# Designing a minibinder for an ankyrin repeat protein

How can one small protein satisfy a surface that is partly greasy and partly charged? Exposed leucines and aromatic rings invite close packing, while the acids and the arginine nearby need polar partners to replace the water that binding displaces. This is the problem posed by our target, an ankyrin repeat (ANK_REP_REGION) domain-containing protein from Spirurina.

Target sequence: MASLKDSGGLTPLMEACDRGSTAISDLLLQFGANVALKNTDDWTAVDFLRNAISVGMVDEEDMSEAERLIRVMEDKLREGDLLY

Starting design, a 93-residue minibinder: PPAFLAAFRRALARLSGGSAAALIDFYAEVMREWDRETAEYLPDGNPEDPGLTSAERKERRRKRRERMPPSDRRDEKEIQQLIAEALREAKRR

Predicted structure:
């Protein structure tokens, strides 16, 4: 599958988050991307987005959307924890 | 790079009306090709490095972005915006 991995084990959602692309990240979430998947370093997509923000990859105009997406992904992860 | 963008637009046009899954696969492939095209802005010029941690890879992306000419940074964003528009269209179908 082309969406299976490069050498870092990145999903498309992780890749979009890593690049700071809130538009692609949002759409991937709307298509049901799995927020719980981890790369080889045990990073989830939310970890990639938080790091993108921390190093200035997210433009100021997109910061509100990035923060919203972080909350969305964290809520989905917590929902999974509560069920199990 | 203008040649990359022209090839990208042709490939995207051929996927117009395609499935979301095809567009998602296309996104991954295009950005890998873009990384190769812009590898000259990395300290070592190597876009693939399987030995790096996620934090190290991100720092390399940050450095590449800083070194990238404004025109290439605009192209990178445009590529992602055009794919996002195609995905929005696929969602509406």
């Amino acid at each position: 599958m082309a969406s299976l991995k490069d050498s870092g084990g990145l999903t498309p959602l992780m890749e979009a988050c890593d690049r700071g692309s809130t538009a692609i990240s949002d759409l991937l979430l709307q298509f049901g991307a799995n927020v719980a998947l981890k790369n080889t370093d045990d990073w989830t997509a939310v970890d990639f987005l938080r790091n993108a923000i921390s190093v200035g990859m997210v433009d100021e105009e997109d910061m509100s959307e990035a923060e919203r997406l972080i909350r969305v992904m964290e809520d989905k992860l917590r929902e999974g924890d509560l069920l199990y | 790079p203008p040649a990359f963008l022209a090839a990208f637009r042709r490939a995207l046009a051929r996927l117009s009306g395609g499935s979301a899954a095809a567009l998602i696969d296309f996104y991954a492939e295009v950005m890998r090709e873009w990384d190769r095209e812009t590898a000259e802005y990395l300290p070592d010029g190597n876009p693939e490095d399987p030995g790096l941690t996620s934090a190290e890879r991100k720092e390399r992306r940050r450095k590449r972005r800083e070194r990238m000419p404004p025109s290439d940074r605009r192209d990178e964003k445009e590529i992602q915006q055009l794919i996002a528009e195609a995905l929005r269209e696929a969602k509406r179908r």

All structures and binding outcomes here are computed, and none has been measured in the laboratory. Each variant carries mutations in the binder and is compared with the working design, the best one up to that point.

## The hydrophobic patch

Problem: Binder Tyr27, on helix 2, packs against target Ala16 and Ile24. Ala84, on helix 4, touches target Ala23, and Ala55, on helix 3, has no lasting contact. What do Tyr27Gln, Ala55Ser and Ala84Arg do together?

Solution: They are predicted to be very harmful, and the variant cannot be placed on the target with confidence. Losing the ring or crowding position 84 could be responsible, but there are no reliable contacts to judge by.

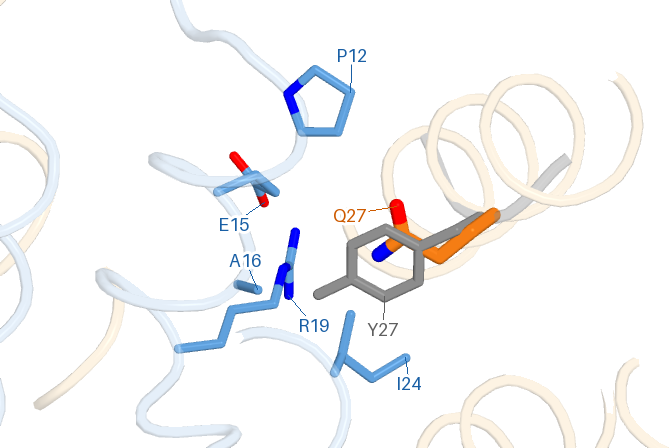
Tyr27Gln overlaid on the earlier design's pose, with the old side chain gray, the new one orange, and target residues including Ala16 and Ile24 blue. In every panel, a dashed line is a polar contact in that particular model; the text goes by what most predictions agree on, which may be fewer bonds.

Problem: On helix 4, Leu87 rests on target Phe31, Arg88 on Leu27, and Lys91 on Gln30 and Phe31. How does a variant with Leu87Val, Arg88Lys and Lys91Arg fare?

Solution: Predicted affinity decreases. Yet all three positions keep their partners, Val87 also touches target Leu27, and Arg91 hydrogen bonds to the Gln30 backbone. The contacts do not explain the loss.

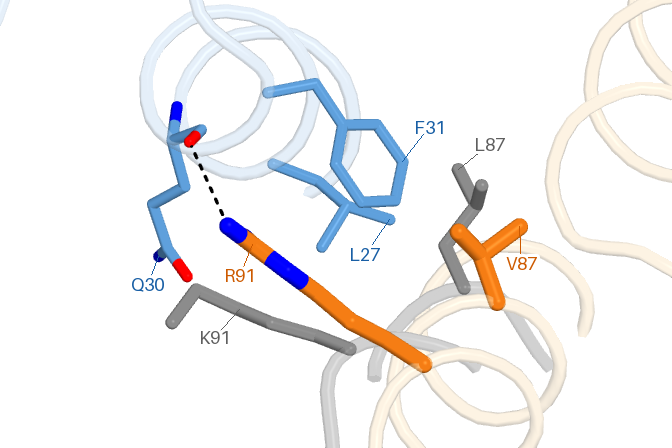
Lys91Arg and Leu87Val beside target Leu27, Gln30 and Phe31.

## Helix 3 and the loop before it

Problem: Binder Ala55 has no regular partner on the target. What happens with Ala55Arg alone?

Solution: The mutation is predicted to be harmless, with no clear gain, and is not kept. The arginine finds no steady partner either, which probably explains why so little changes.

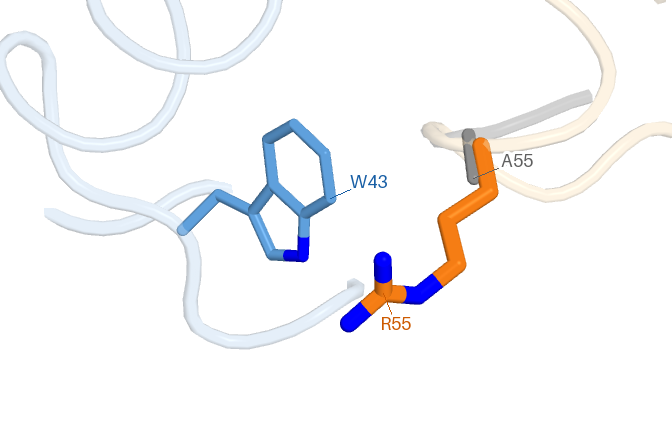
Ala55Arg near target Trp43.

Problem: Binder Lys58 hydrogen bonds to target Asn51 and packs against Asn51 and Val55. What is the effect of Lys58Gly?

Solution: This variant is expected to be a stronger binder and becomes the working design. Gly58 only grazes the target, but binder Arg32 gains a salt bridge to target Glu15, and binder Glu59 and Arg62 pack on target Val55 and Met57, respectively. Removing a long side chain may let the surrounding surfaces settle together.

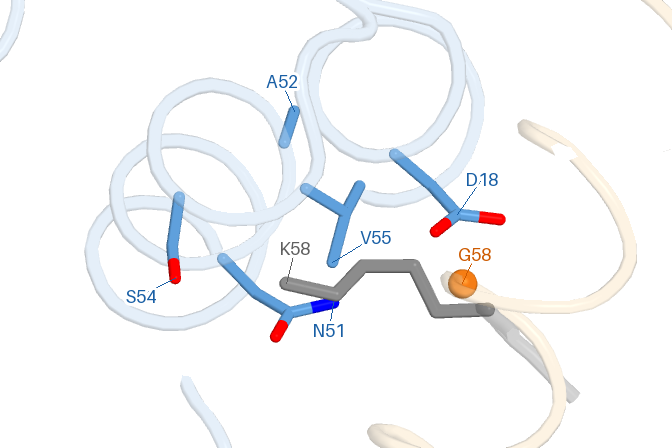
Lys58Gly opposite target Asp18, Asn51 and Val55.

Problem: Pro50 lies in a binder loop, without consistent target contact. Does Pro50Arg make a difference?

Solution: Predicted affinity is essentially unchanged, so the proline stays. Arg50 just brushes target Asp6, and opposite charges that meet so loosely probably contribute little.

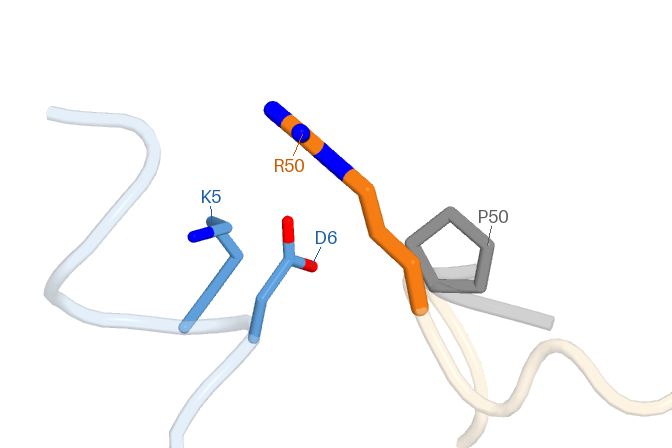
Pro50Arg near target Lys5 and Asp6.

## The polar contacts and their neighbors

Problem: Binder Ile24 packs on target Pro12 and Leu28, and Ala90 skims Phe31. Arg61 forms a salt bridge with target Asp18 and lies against Arg19 and Met57. What follows from Ile24Val, Arg61Lys and Ala90Gly?

Solution: Predicted affinity decreases sharply. Val24 and Lys61 retain those partners, but Gly90 loses contact, and links from binder Arg32 to target Glu15 and binder Gln80 to target Ser21 disappear. Smaller side chains may fit less snugly, and glycine may loosen helix 4; these effects cannot be separated.

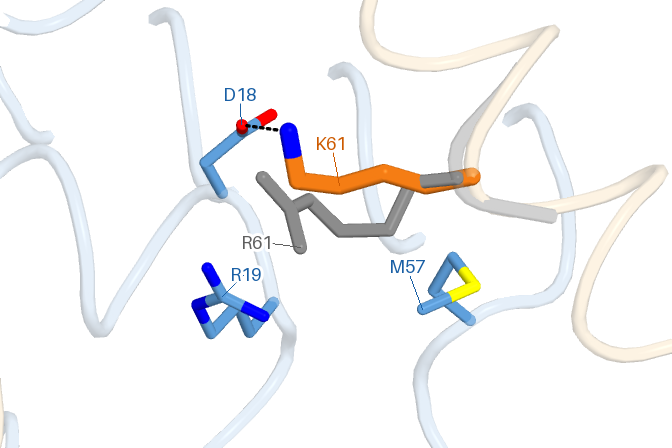
Arg61Lys beside target Asp18, Arg19 and Met57.

Problem: Binder Arg32 and Asp35 form salt bridges with target Glu15 and Arg19, respectively, while Ala84 lightly touches Ala23, Ile24 and Leu27. What comes of Arg32Ser, Asp35Asn and Ala84Gln?

Solution: The combination is predicted to be harmful. Ser32 only grazes target Asp6, Asn35 makes a hydrogen bond to Arg19, and Gln84 packs on Ala23 and Leu27. Giving up the helix 2 salt bridges is a plausible cost, even though binder Glu76 now pairs with target Arg19.

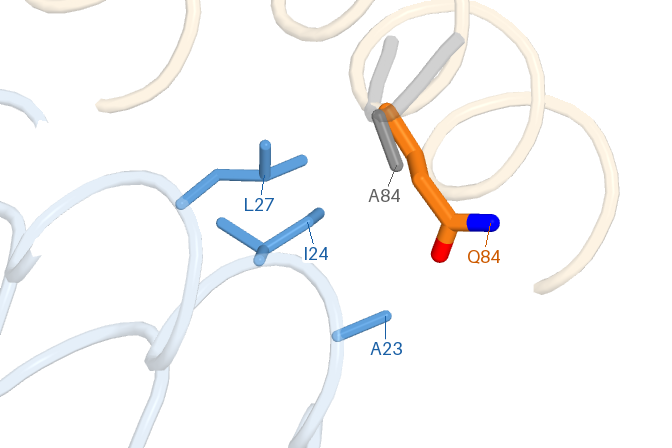
Ala84Gln facing target Ala23, Ile24 and Leu27.

Problem: In the working design, Ala55 now touches target Trp43, and Gln80 hydrogen bonds to target Ser21. How do Ala55Arg and Gln80Glu perform together?

Solution: The pair is predicted to be helpful, and both are carried forward. Arg55 lies against Trp43, Glu80 keeps the Ser21 bond, and binder Arg73 gains a salt bridge to target Asp59. A carboxylate accepts hydrogen bonds well and may suit the nearby target Arg19. Ala55Arg made no difference earlier, but that was before Lys58Gly, so the credit remains uncertain.

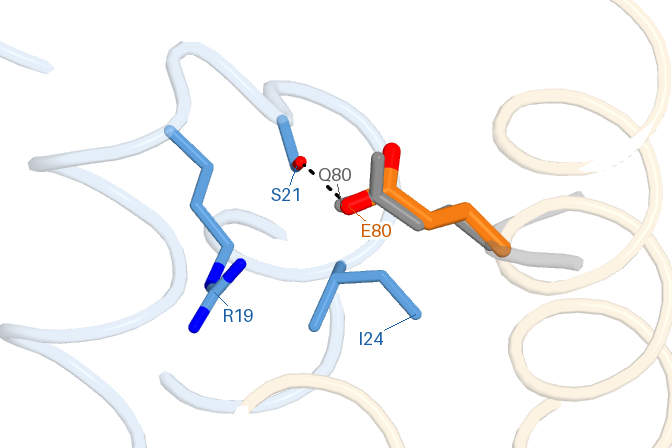
Gln80Glu near target Arg19, Ser21 and Ile24.

Problem: Binder Arg55 packs on target Trp43, and Lys91 on target Phe31. What do Arg55Lys and Lys91Thr change?

Solution: A weaker binder is expected. Both contacts persist, but the bridge from binder Arg73 to target Asp59 is lost. Lysine lacks arginine's flat end and threonine is short, so either may cover its aromatic partner less well.

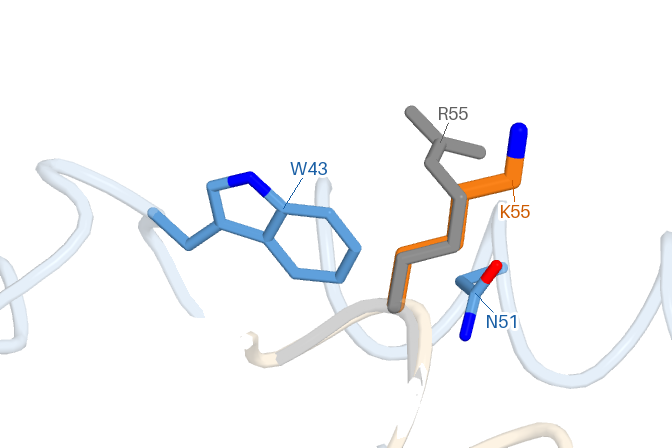
Arg55Lys near target Trp43 and Asn51.

## Packing across the helices

Problem: Arg55 sits against target Trp43, while Leu87 spans target Leu27 and Phe31. Where do Arg55Tyr and Leu87Val lead?

Solution: This variant is expected to be a much weaker binder. The new residues touch the same partners, but binder Tyr27 leaves target Ala16 and binder Arg32 leaves target Glu15. Both variants containing Val87 have lower predicted affinity, suggesting that leucine's reach matters, though the mutation is never tested alone.

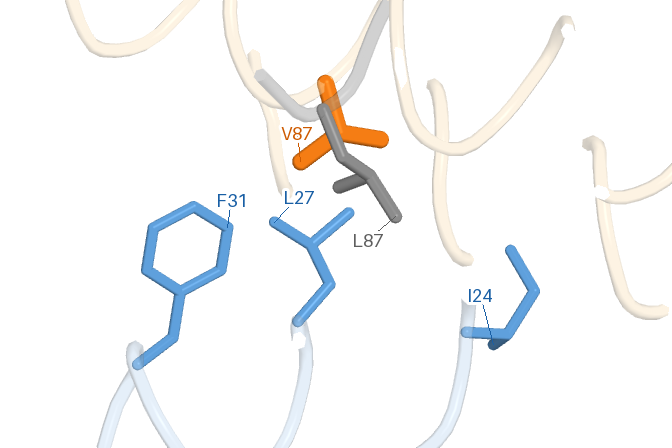
Leu87Val facing target Ile24, Leu27 and Phe31.

Problem: Binder Tyr27 covers target Ala16 and Ile24, and Asp35 pairs with target Arg19. What is the result of Tyr27Gly with Asp35Asn?

Solution: Predicted affinity decreases. Neither new residue holds a contact. Binder Glu80 picks up a salt bridge to target Arg19, but this apparently cannot make up for losing the ring and the acid together.

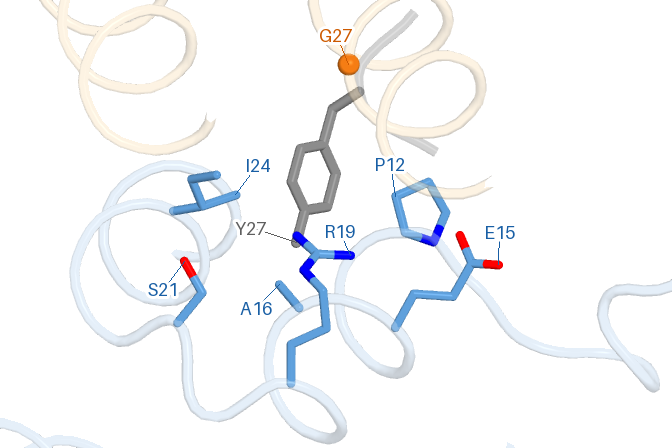
Tyr27Gly opposite target Ala16, Arg19 and Ile24.

## The target loop around Met57

Problem: Binder Arg62 packs on target Val55, Gly56 and Met57 and hydrogen bonds to the Gly56 backbone. Glu66 and Asp72 have no regular target contacts. What about Arg62Lys, Glu66Asp and Asp72Val?

Solution: Predicted affinity increases, and all three enter the working design. Lys62 keeps the packing without the hydrogen bond, Asp66 and Val72 stay clear of the target, and binder Arg65 loses its bridge to target Asp59. These contacts do not account for the gain. Removing the charge at 72 might suit this acidic target, but that is conjecture.

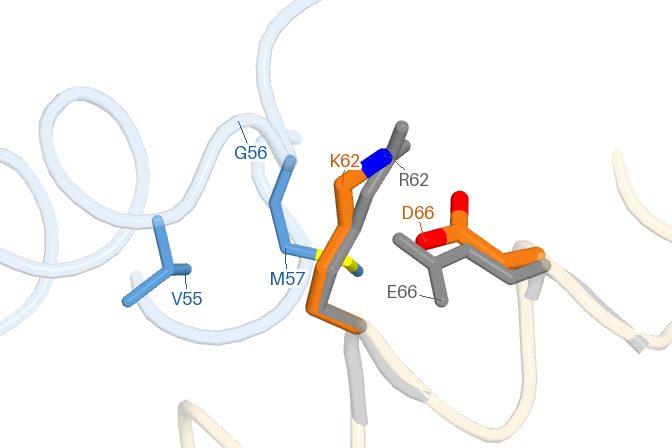
Arg62Lys and Glu66Asp with target Val55, Gly56 and Met57.

Problem: Lys62 lies along that same target stretch, Ala20 touches target Phe31, and Glu80 bonds to target Ser21. How does the design respond to Ala20Met, Lys62Arg and Glu80Gln?

Solution: The set is predicted to be harmful. Arg62 adds hydrogen bonds to the target backbone and Gln80 retains Ser21. Met20 packs on target Phe31 while binder Ile24 loses it, so the larger residue may crowd its neighbor. The two reversions could also contribute.

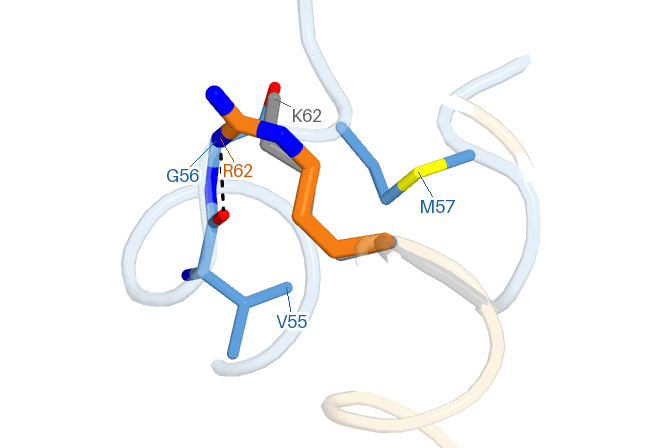
Lys62Arg alongside target Val55, Gly56 and Met57.

## The surfaces around the target's aromatic rings

Problem: Binder Glu48 is a loop residue with no stable partner, and Leu87 packs on target Leu27 and Phe31. What do Glu48Asp and Leu87Asp bring?

Solution: Predicted affinity decreases greatly. Asp87 presses a charge against those greasy side chains, where shedding water is probably costly. Asp48 also approaches the like-charged target Glu15, which loses its bridge to binder Arg32.

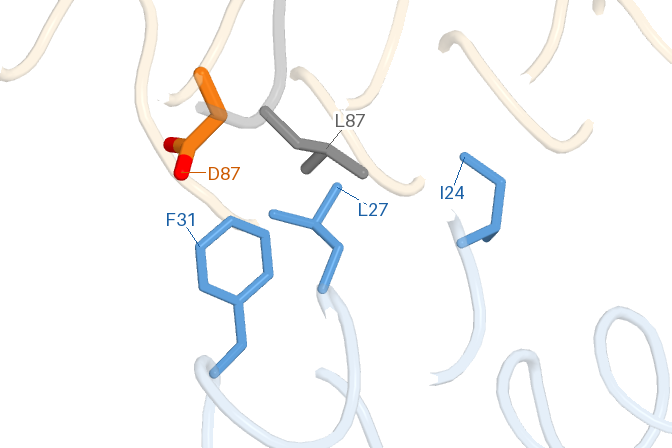
Leu87Asp against target Ile24, Leu27 and Phe31.

Problem: Binder Ser54 hydrogen bonds to target Asn39 and Asp41 and packs on Trp43 and Phe48. Gly58 makes only glancing contact, and Arg61 pairs with target Asp18. What happens with Ser54Phe, Gly58Tyr and Arg61Gln?

Solution: A far weaker binder is expected. Phe54 packs on target Leu10 and Phe48 but loses serine's hydrogen bonds. Tyr58 bonds to Asp18 and the Phe48 backbone, while Gln61 gives up the salt bridge. The added bulk seems a poor exchange for well-placed polar groups.

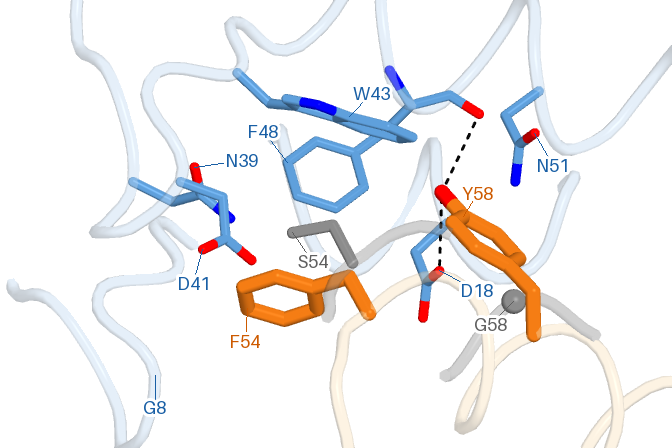
Ser54Phe and Gly58Tyr among target Asp18, Asn39, Asp41, Trp43, Phe48 and Asn51.

Problem: Binder Asp35 pairs with target Arg19, and Lys91 packs on target Phe31 while bonding to the Gln30 backbone. What is the effect of Asp35Leu and Lys91Phe?

Solution: Together they are predicted to be very harmful. Leu35 finds no partner, and Phe91 packs on Gln30 and Phe31 without the hydrogen bond. Binder Leu87 also slips off target Leu27. Both mutated positions probably benefit from a polar tip.

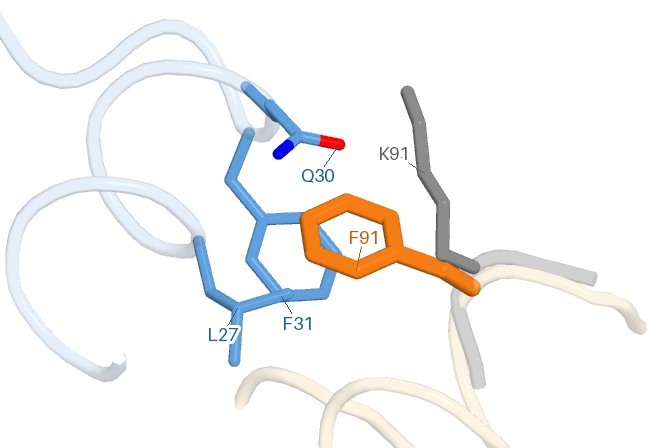
Lys91Phe beside target Leu27, Gln30 and Phe31.

## What this target wants from a binder

The best design carries Ala55Arg, Lys58Gly, Arg62Lys, Glu66Asp, Asp72Val and Gln80Glu. It has a confidently modelled interface and is expected to be a much stronger binder than the starting design.

Final sequence: PPAFLAAFRRALARLSGGSAAALIDFYAEVMREWDRETAEYLPDGNPEDPGLTSRERGERRKKRRDRMPPSVRRDEKEIEQLIAEALREAKRR

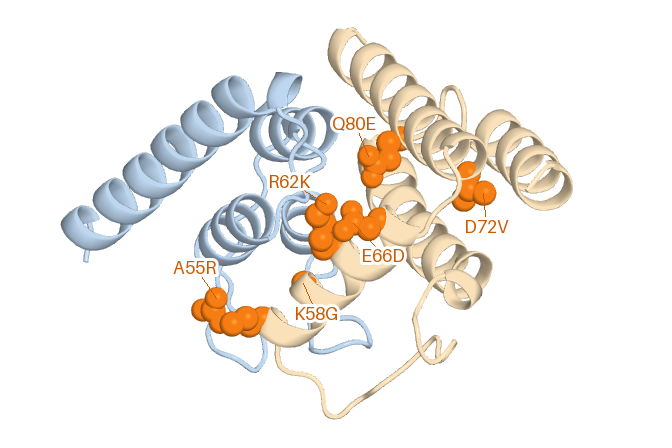
The final complex, with the target pale blue, the binder pale orange, and side chains that differ from the start as orange spheres.

Most mutations were tested in groups, so individual preferences are inferences. The predictions favor hydrophobic packing from helices 2 and 4: binder Ile24 on target Pro12, Leu28 and Phe31, Tyr27 on target Ala16 and Ile24, and Leu87 on target Leu27 and Phe31, with a small Ala20 alongside.

Around this patch, they favor matched charges. Binder Arg32 meets target Asp6 and Glu15, Asp35 meets Arg19, Arg61 meets Asp18, and Arg73 and Lys77 meet Asp59. Binder Glu80 bonds to target Ser21, and Lys91 offers both a long chain for Phe31 and a polar tip for the Gln30 backbone.

On helix 3, the predictions favor a small hydrogen-bonding residue at 54 for target Asn39 and Asp41, arginine at 55 against Trp43, and lysine at 62 along the Met57 loop. Glycine at 58 is the only predicted gain traced to a single mutation.

They argue against shrinking or charging the hydrophobic residues, removing the salt bridges, and adding bulk at binder positions 20, 54 or 58. An extra contact does not by itself raise predicted affinity.